Researcher: A histidine sits on a helix of our target, a gamma-glutamylcyclotransferase family protein from an Alphaproteobacteria bacterium. What does the surface around it want from an antibody Fv?

The target is: MHNIFVYGTLKRGYPNFDTGMGGTAFVGAYRTVELYPLVIGGPWLSPNLIDEPGVGHQVTGEIFTATDEAVEFLDHFEMTHIAIGYRRVERSFEALDGDTVTTAWVYVRDRENIDGAIEELTDTYPLDQRYIIPSKRPKT

The starting heavy and light chains are: VH: EVQLVESGGGLVQPGKSLKLSCEASGFTFSDSSMHWVRQAPGRGLESVAYIRYDGSTIKYADAVKGRFTVSRDNAKNLLFLQMNILKSEDTAMYYCARDEFGLDYWGQGTMVTVSS VL: DIQMTQSPSSLPASLGDRVTINCQASQDTGNGLNWYQQKPGKAPKLLIYYIEYLADGVPSRFSGSGSGRDSSFTISSLESEDIGSYYCQQNIHFRSTFGPGTKLEIK

Predicted structure:
């Protein structure tokens, strides 16, 4: 079993939750221990946790437990098999009530891989109607 | 536009070797993970091999492990399948395919016939 | 490897029929299940990815539903151009496997 931290469209009530988090179990609300930049960017207006620890904000999100199979699906769903896609890394998170710290996998981006303009967020990705789900994206 | 073109098929005897190539164009090949998929005449599709965009992860079907080797040359936009110790059951059309959400672009295939 | 089965193996149908093809996996594939069409003499074409999403350019009469363990592919109203073979595929963690296929024939 693995811990997965999600901060974007995979959160409960967000557009990709049903597709992406099947076979997972909700644990609780958490935030990153380190500061990270959180941005909306790219042609689909996706949320991106930038792998620049020490810059930005403690980012809020949710931890789920996941089987090996669920992690393998998420790796494909997050496009880790595409060079400019997300990367899965292990980081530290603390419960929003502040008394539990755990490690979890999280999908991060490198800033140079985000094409076009970015919109900086603070600690939380809101439900953003501008986000373009994978099934509505034009092929290139 | 995305194009994948396989080559290198032909008639070979059992126990011999053959190397297939797939030339990619119309997309950044070095960004994409790739598959080889085969289809014996009159039969269904069978996955053969997978290779990650950077070559760091390679997977094979059980039927070809130890005999086939997938590789890529990202500078030349080429995907390869080295097939050693060929058997009659390796007779098939061999396709290369790009992996995005699924195998969204396929080549036309190259036919390999293994016959004594 | 994950074993994929399909039913039926052959499906004769009439124009305008609603057609359903089923796919079962030996273990849960999550949402990593896709559907392909292969017309005679042609390479396969991706129709449905992640259980239910239509690939670009695929007509809306095609749909997918279910789960990664038990999924279905449906053509709402069969057209003559839909003849061919249909394959389900699991594609989680790059250990791709295909179902045995369903041959769809217009009678």
């Amino acid at each position: 079993m693995h811990n997965i931290f999600v901060y974007g469209t995979l959160k409960r009530g967000y557009p990709n939750f049903d597709t992406g988090m099947g076979g997972t179990a909700f644990v609780g609300a958490y935030r990153t221990v380190e500061l990270y930049p959180l941005v909306i960017g790219g042609p689909w207006l996706s949320p991106n946790l930038i792998d620049e620890p020490g810059v930005g904000h403690q980012v809020t999100g949710e931890i789920f437990t996941a089987t090996d199979e669920a992690v393998e699906f998420l790796d494909h769903f997050e496009m880790t098999h595409i060079a400019i896609g997300y990367r899965r890394v292990e980081r530290s998170f603390e419960a929003l009530d502040g008394d539990t710290v755990t490690t979890a996998w999280v999908y991060v981006r490198d800033r140079e891989n985000i094409d076009g303009a970015i919109e900086e967020l603070t600690d939380t990705y809101p439900l953003d109607q501008r986000y373009i789900i994978p099934s509505k994206r034009p092929k290139t | 536009e995305v194009q994948l073109v396989e080559s290198g098929g032909g008639l070979v005897q059992p126990g011999k070797s053959l190397k297939l190539s797939c030339e990619a164009s119309g997309f950044t090949f070095s960004d994409s993970s790739m598959h080889w998929v085969r289809q014996a005449p009159g039969r269904g599709l069978e996955s053969v091999a997978y290779i990650r965009y950077d070559g760091s992860t390679i997977k094979y079907a059980d039927a070809v492990k130890g005999r086939f080797t997938v590789s890529r040359d990202n500078a030349k936009n080429l995907l390869f399948l080295q097939m050693n110790i060929l058997k009659s059951e390796d007779t098939a059309m061999y396709y290369c395919a790009r992996d995005e959400f699924g195998l969204d672009y396929w080549g036309q295939g190259t036919m390999v016939t293994v016959s004594s | 490897d994950i074993q994929m089965t399909q039913s039926p193996s052959s499906l004769p149908a009439s124009l305008g029929d609603r057609v359903t093809i089923n796919c079962q996996a030996s273990q849960d594939t999550g949402n990593g299940l896709n559907w392909y069409q292969q017309k005679p003499g042609k390479a396969p074409k991706l129709l449905i990815y992640y259980i239910e999403y239509l690939a670009d350019g695929v007509p809306s009469r095609f749909s997918g539903s279910g789960s990664g363990r038990d999924s279905s592919f449906t053509i709402s109203s069969l057209e003559s151009e839909d003849i061919g073979s249909y394959y389900c595929q699991q594609n989680i963690h790059f250990r791709s496997t295909f179902g045995p296929g369903t041959k769809l024939e217009i009678k």

Modeller: Every structure and outcome here is computed from a modelled complex, not measured. Numbering runs sequentially along each chain, without an antibody scheme. The starting design has no reliable placement on the target.

Researcher: Is the heavy Y53K variant, changed in CDR-H2, worse at binding than the start?

Modeller: Yes, it is predicted to be worse. Neither the tyrosine nor the lysine version docks convincingly, so contacts cannot say why.

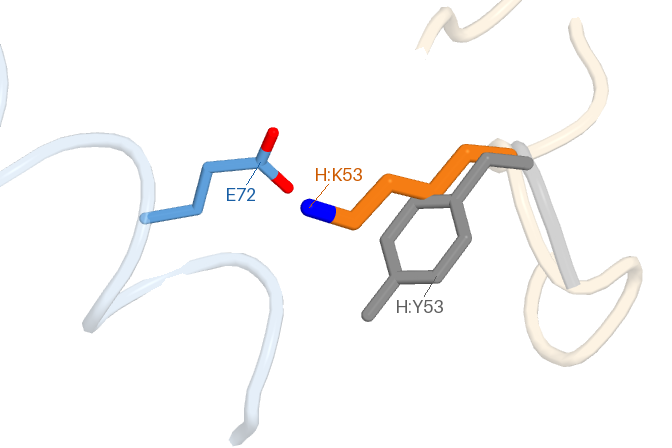
Heavy Y53K near target Glu72, overlaid on the variant's pose, with the old side chain gray, the new orange and the target blue. The close-ups each come from a single predicted structure, whose polar contacts are dashed; the discussion ignores those that don't recur across predictions.

Researcher: Does binding get worse or better with heavy R98N plus light D28R and G32W?

Modeller: Worse, the prediction says. These CDR-H3 and CDR-L1 changes leave no dependable interface to interpret.

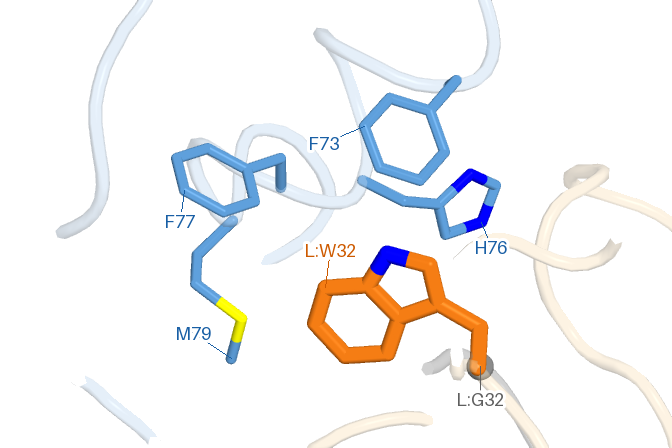
Light G32W overlaid near target Phe73, His76, Phe77 and Met79.

Researcher: Give a verdict on heavy Y53Q and F101P with light Y49F: tighter, looser or the same?

Modeller: Looser, as modelled. Two heavy loops lose aromatic rings and the light framework loses a hydroxyl, but the placement stays too uncertain to assign a cause.

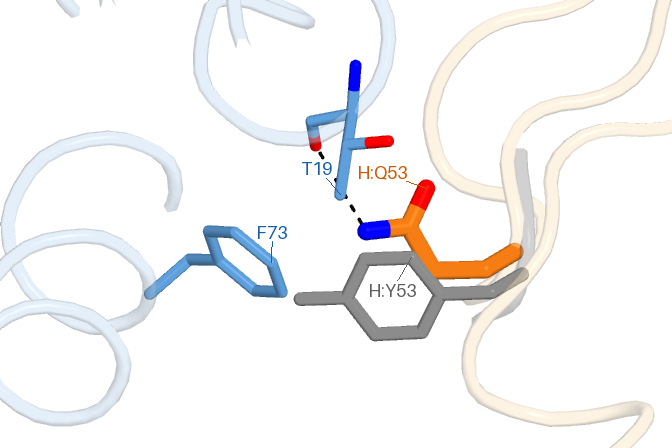
Heavy Y53Q overlaid near target Thr19 and Phe73.

Researcher: Do heavy S33E, Y53E and G102D enhance affinity?

Modeller: No, predicted affinity is diminished. An added acid in each heavy loop yields no credible pose, and the start remains the running best.

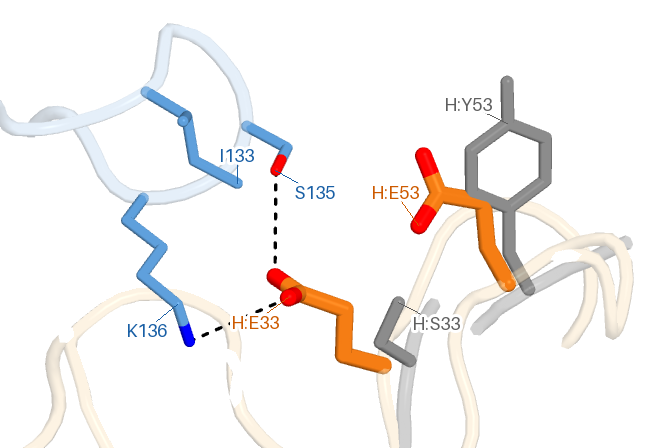
Heavy Y53E and S33E overlaid near target Ile133, Ser135 and Lys136.

Researcher: Is light G30L, in CDR-L1, worse at binding than the running best?

Modeller: No, it is predicted to be far better, and it becomes the running best. The complex now has a well-defined pose, with light Leu30 against target Gly22, Glu69 and Ala70. Leucine probably covers a shallow patch between loop and helix that glycine cannot reach, and may also steady its own loop.

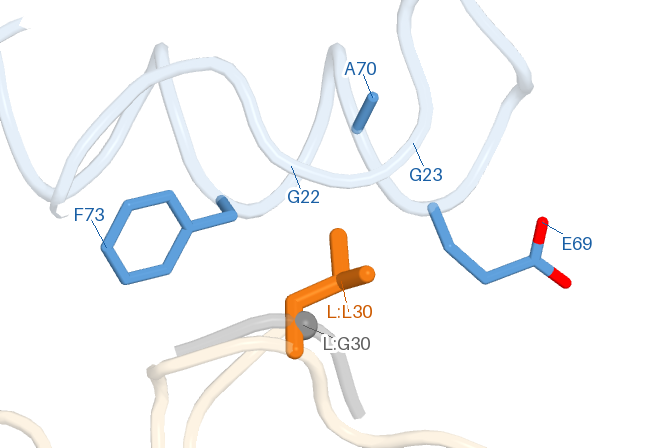
Light G30L with target Gly22, Gly23, Glu69, Ala70 and Phe73.

Researcher: Does binding get worse or better on adding heavy D31S and E100Q with light Y49S?

Modeller: Worse, by prediction. Heavy residue 31 keeps its backbone hydrogen bond to target Ala83 but stops packing there. Heavy Gln100 meets target Met79 and Ile82, yet lacks Glu100's backbone bond to target His76. Light Ser49 loses the tyrosine's bond to the target Pro134 backbone. These losses may outweigh packing gained here and elsewhere.

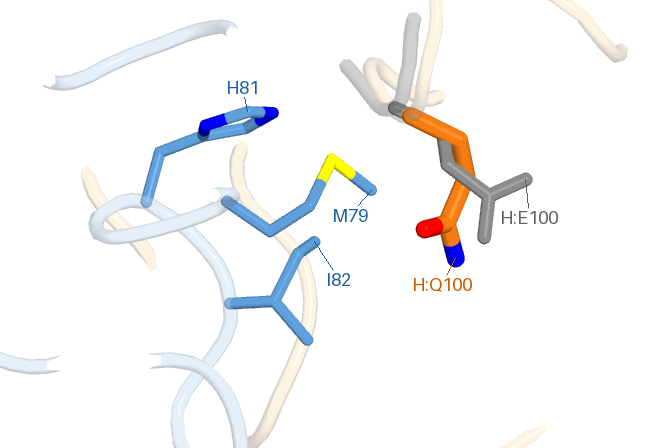
Heavy E100Q with target Met79, His81 and Ile82.

Researcher: Your verdict on light L30G, N31H and S96T: tighter, looser or the same?

Modeller: Far looser in the prediction, with no trustworthy pose left. The leucine is gone, as is light Asn31, which bonds to the target Thr19 backbone. Undoing G30L is the likeliest cause, though the other changes may contribute.

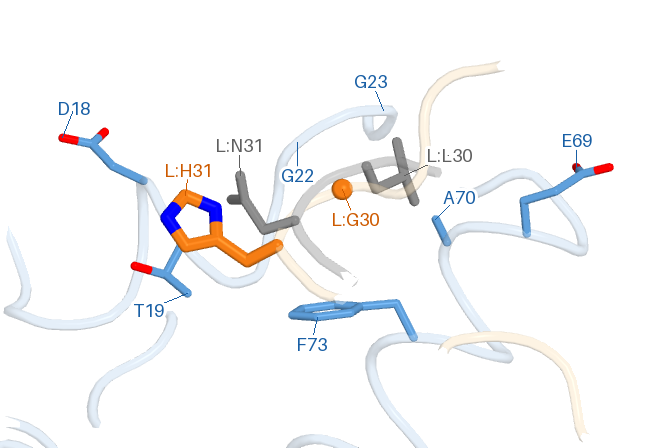
Light N31H and L30G with target Thr19, Gly22, Glu69, Ala70 and Phe73.

Researcher: Does heavy R98G with light Y53P and I92F enhance affinity over the running best?

Modeller: No, computed affinity is greatly diminished. Light Phe92 reaches target Glu72, but light Pro53 loses the tyrosine's hydrogen bond and packing with target Thr19. Heavy Asp99 and Glu100 also lose backbone bonds to target His81 and His76, respectively, perhaps because the neighbouring glycine loosens CDR-H3.

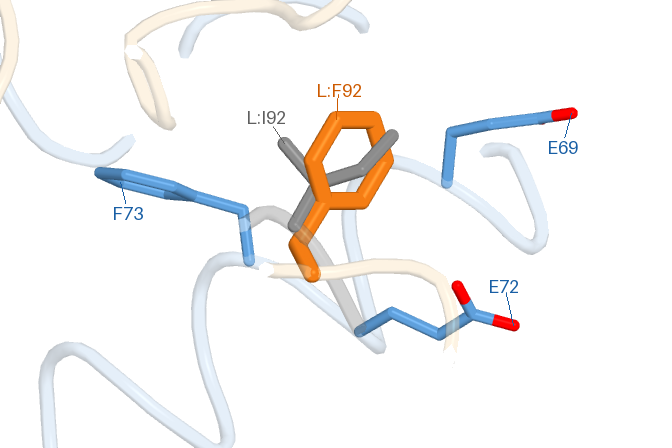
Light I92F with target Glu69, Glu72 and Phe73.

Researcher: Is the variant with heavy Y50F and Y53W plus light G32Y worse at binding?

Modeller: Yes, far worse as modelled, and its placement becomes unreliable. In the running best, heavy Tyr53 lies along target His81, Ile82 and Ala83, while heavy Tyr50 grazes His81 and light Gly32 grazes target Phe73. The larger rings may crowd the interface, but no change is isolated.

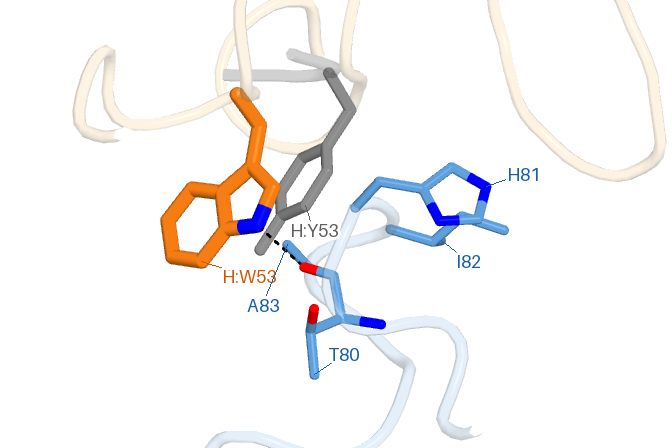
Heavy Y53W with target Thr80, His81, Ile82 and Ala83.

Researcher: Do heavy Y105H and light L30T and N31R make binding worse or better?

Modeller: Worse is the expectation. Light Thr30 keeps only target Glu69 among the leucine's partners, which suggests it is too short or polar for the patch. Light Arg31 still rests against target Thr19 and Phe73 but lacks asparagine's hydrogen bond. Heavy residue 105 loses only a faint touch on target Lys139.

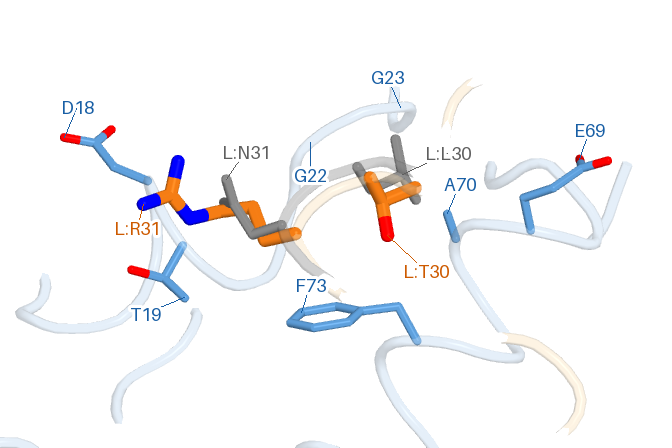
Light L30T and N31R with target Thr19, Gly22, Glu69, Ala70 and Phe73.

Researcher: Give a verdict on heavy D31K, in CDR-H1: tighter, looser or the same?

Modeller: Looser, as computed. Lysine keeps the backbone bond to target Ala83 and adds contact with Ile84. Elsewhere, however, heavy Phe101 and light Tyr49 both let go of target Pro134, so a small shift in the pose may be responsible.

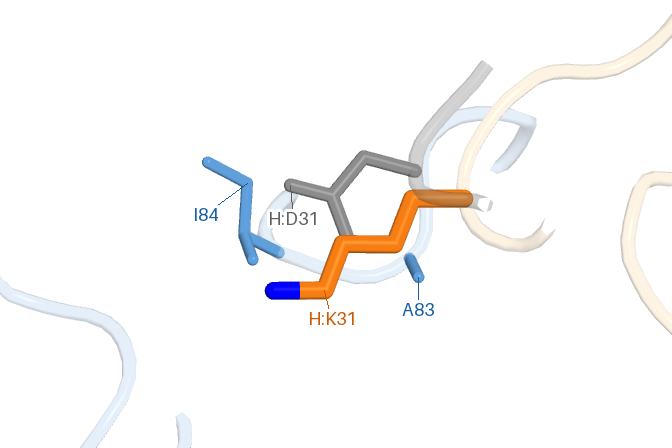
Heavy D31K with target Ala83 and Ile84.

Researcher: Does heavy S33Y show enhanced affinity?

Modeller: No, predicted affinity falls sharply, and the variant has no settled pose. Heavy Ser33 nestles against target His81 and hydrogen-bonds to its backbone. So close an approach probably leaves no room for a tyrosine ring.

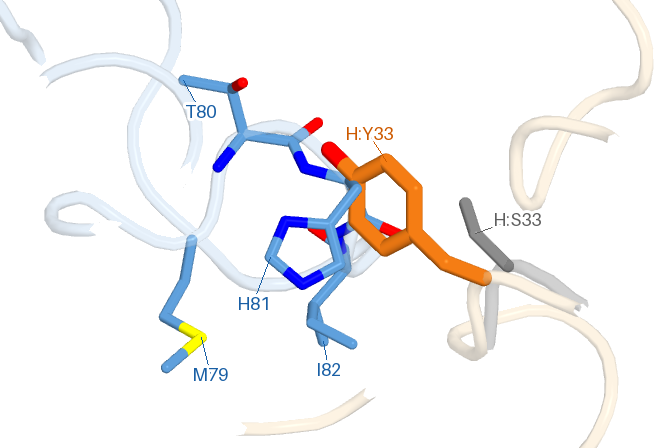
Heavy S33Y laid onto the earlier pose, with target Met79, Thr80, His81 and Ile82.

Researcher: Is light I92V, in CDR-L3, worse at binding than the running best?

Modeller: No, it is predicted to be about equivalent, and isoleucine stays. Valine still contacts target Glu69, so the extra carbon seems dispensable here. Heavy Phe101 slips off target Pro134 at no evident cost, suggesting that this loss alone does not explain D31K.

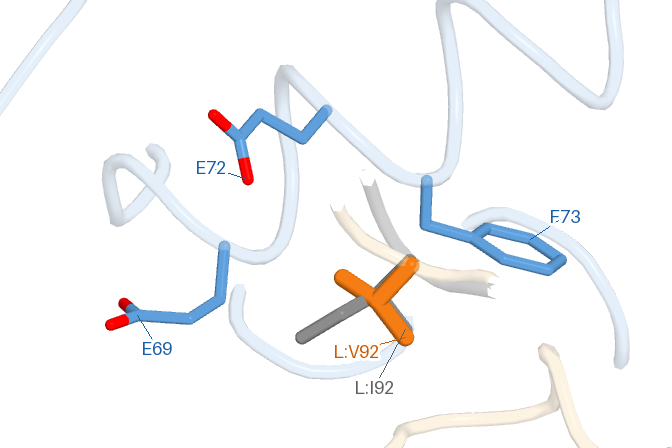
Light I92V with target Glu69, Glu72 and Phe73.

Researcher: Does binding get worse or better with heavy F101Y plus light H93F and F94G?

Modeller: Better, by prediction, and all three carry forward. Heavy Tyr101 keeps the ring against target Met79 and Pro134 and adds a hydrogen bond to Arg137, a natural partner for a hydroxyl. Light Phe93 touches target Glu69 as well as Glu72. Light Gly94 gives up the phenylalanine's contacts with target His76 and His81, while light Ile92 gains Glu72 and His76. The trial cannot divide the credit.

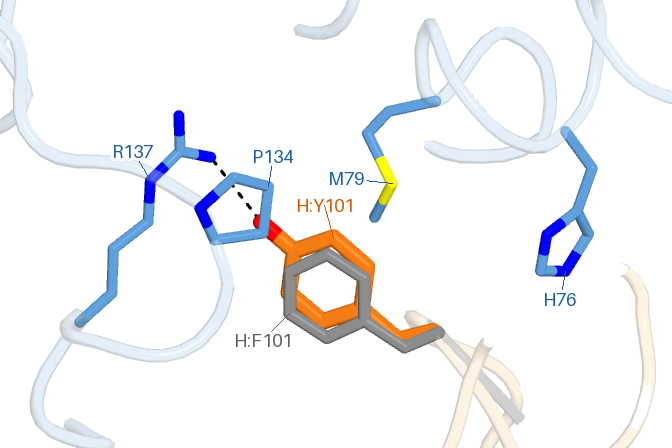
Heavy F101Y with target His76, Met79, Pro134 and Arg137.

Researcher: Your verdict on heavy D31F: tighter, looser or the same?

Modeller: About the same in the prediction, so aspartate stays. Phenylalanine keeps the bond to target Ala83 and reaches Ile84, while light Asn31 loses a bond to target Asp18 and packing with Thr19. As with lysine, touching Ile84 brings no net gain.

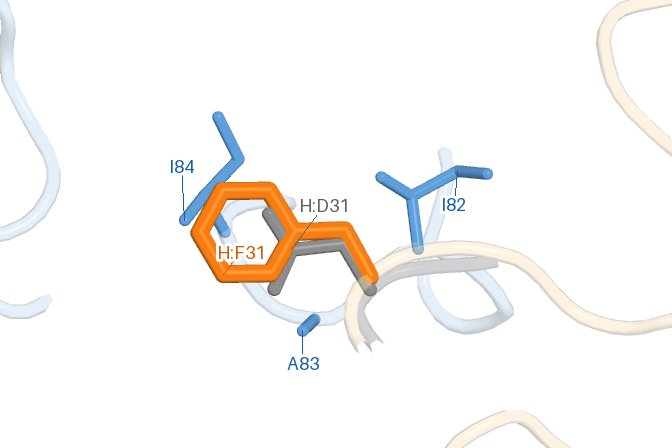
Heavy D31F with target Ile82, Ala83 and Ile84.

Researcher: Do heavy S32Y and Y53F with light N91I enhance affinity over the running best?

Modeller: Yes, predicted affinity is enhanced, and the changes are kept. Heavy Tyr32 rests on target Ile82 and light Ile91 on target His76, where serine and asparagine hardly reach. Heavy Phe53 holds the same stretch from target His81 to Ala83 without a hydroxyl. A few contacts lapse elsewhere, but fuller nonpolar packing plausibly explains the joint gain.

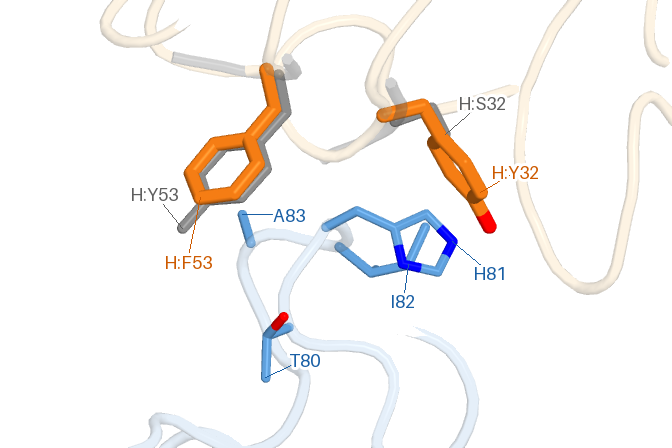
Heavy Y53F and S32Y with target Thr80, His81, Ile82 and Ala83.

Researcher: Which design is best overall?

Modeller: That one, which is predicted to bind far better than the start, with a confidently modelled interface. It carries heavy S32Y, Y53F and F101Y, and light G30L, N91I, H93F and F94G.

Its sequences are: VH: EVQLVESGGGLVQPGKSLKLSCEASGFTFSDYSMHWVRQAPGRGLESVAYIRFDGSTIKYADAVKGRFTVSRDNAKNLLFLQMNILKSEDTAMYYCARDEYGLDYWGQGTMVTVSS VL: DIQMTQSPSSLPASLGDRVTINCQASQDTLNGLNWYQQKPGKAPKLLIYYIEYLADGVPSRFSGSGSGRDSSFTISSLESEDIGSYYCQQIIFGRSTFGPGTKLEIK

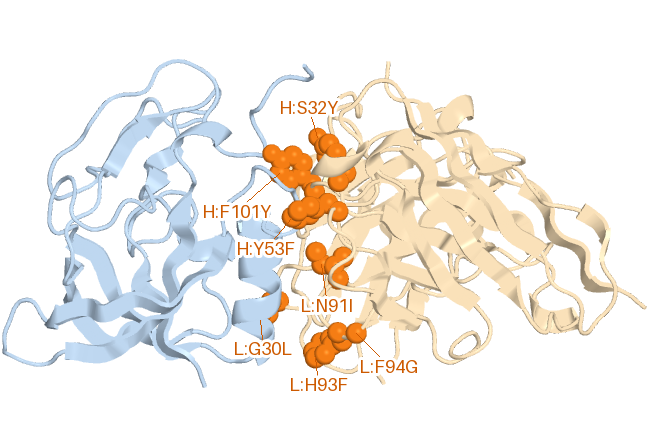
The whole final complex, with the target pale blue, the binder pale orange and side chains that differ from the start as orange spheres.

Researcher: So what does this target want from a binder?

Modeller: The predictions most clearly favor leucine at light 30, covering target Gly22, Glu69 and Ala70. It is the only change shown to help by itself. Beside it, light Asn31 and Tyr53 supply hydrogen bonds to target Thr19.

The helical histidine, target His76, takes both packing and polar partners: light Ile91 and Tyr50 lie against it, and light Tyr50, heavy Asp99 and the heavy Glu100 backbone bond to it. Nonpolar light Ile92 and Phe93 cover the helix around target Glu69.

Along the target loop from Met79 to Ala83, the favored design has aromatics at heavy 32, 53 and 101, with Tyr101 also bonding to target Arg137, although each of these changes arrives in a group. Heavy Asp31 and the small Ser33 hold that loop's backbone.

The predictions argue against bulk at heavy 33 and lysine at heavy 31. Less directly, they disfavor shrinking light 30 or giving up the hydrogen bonds to target Thr19 and His76, even in exchange for more packing.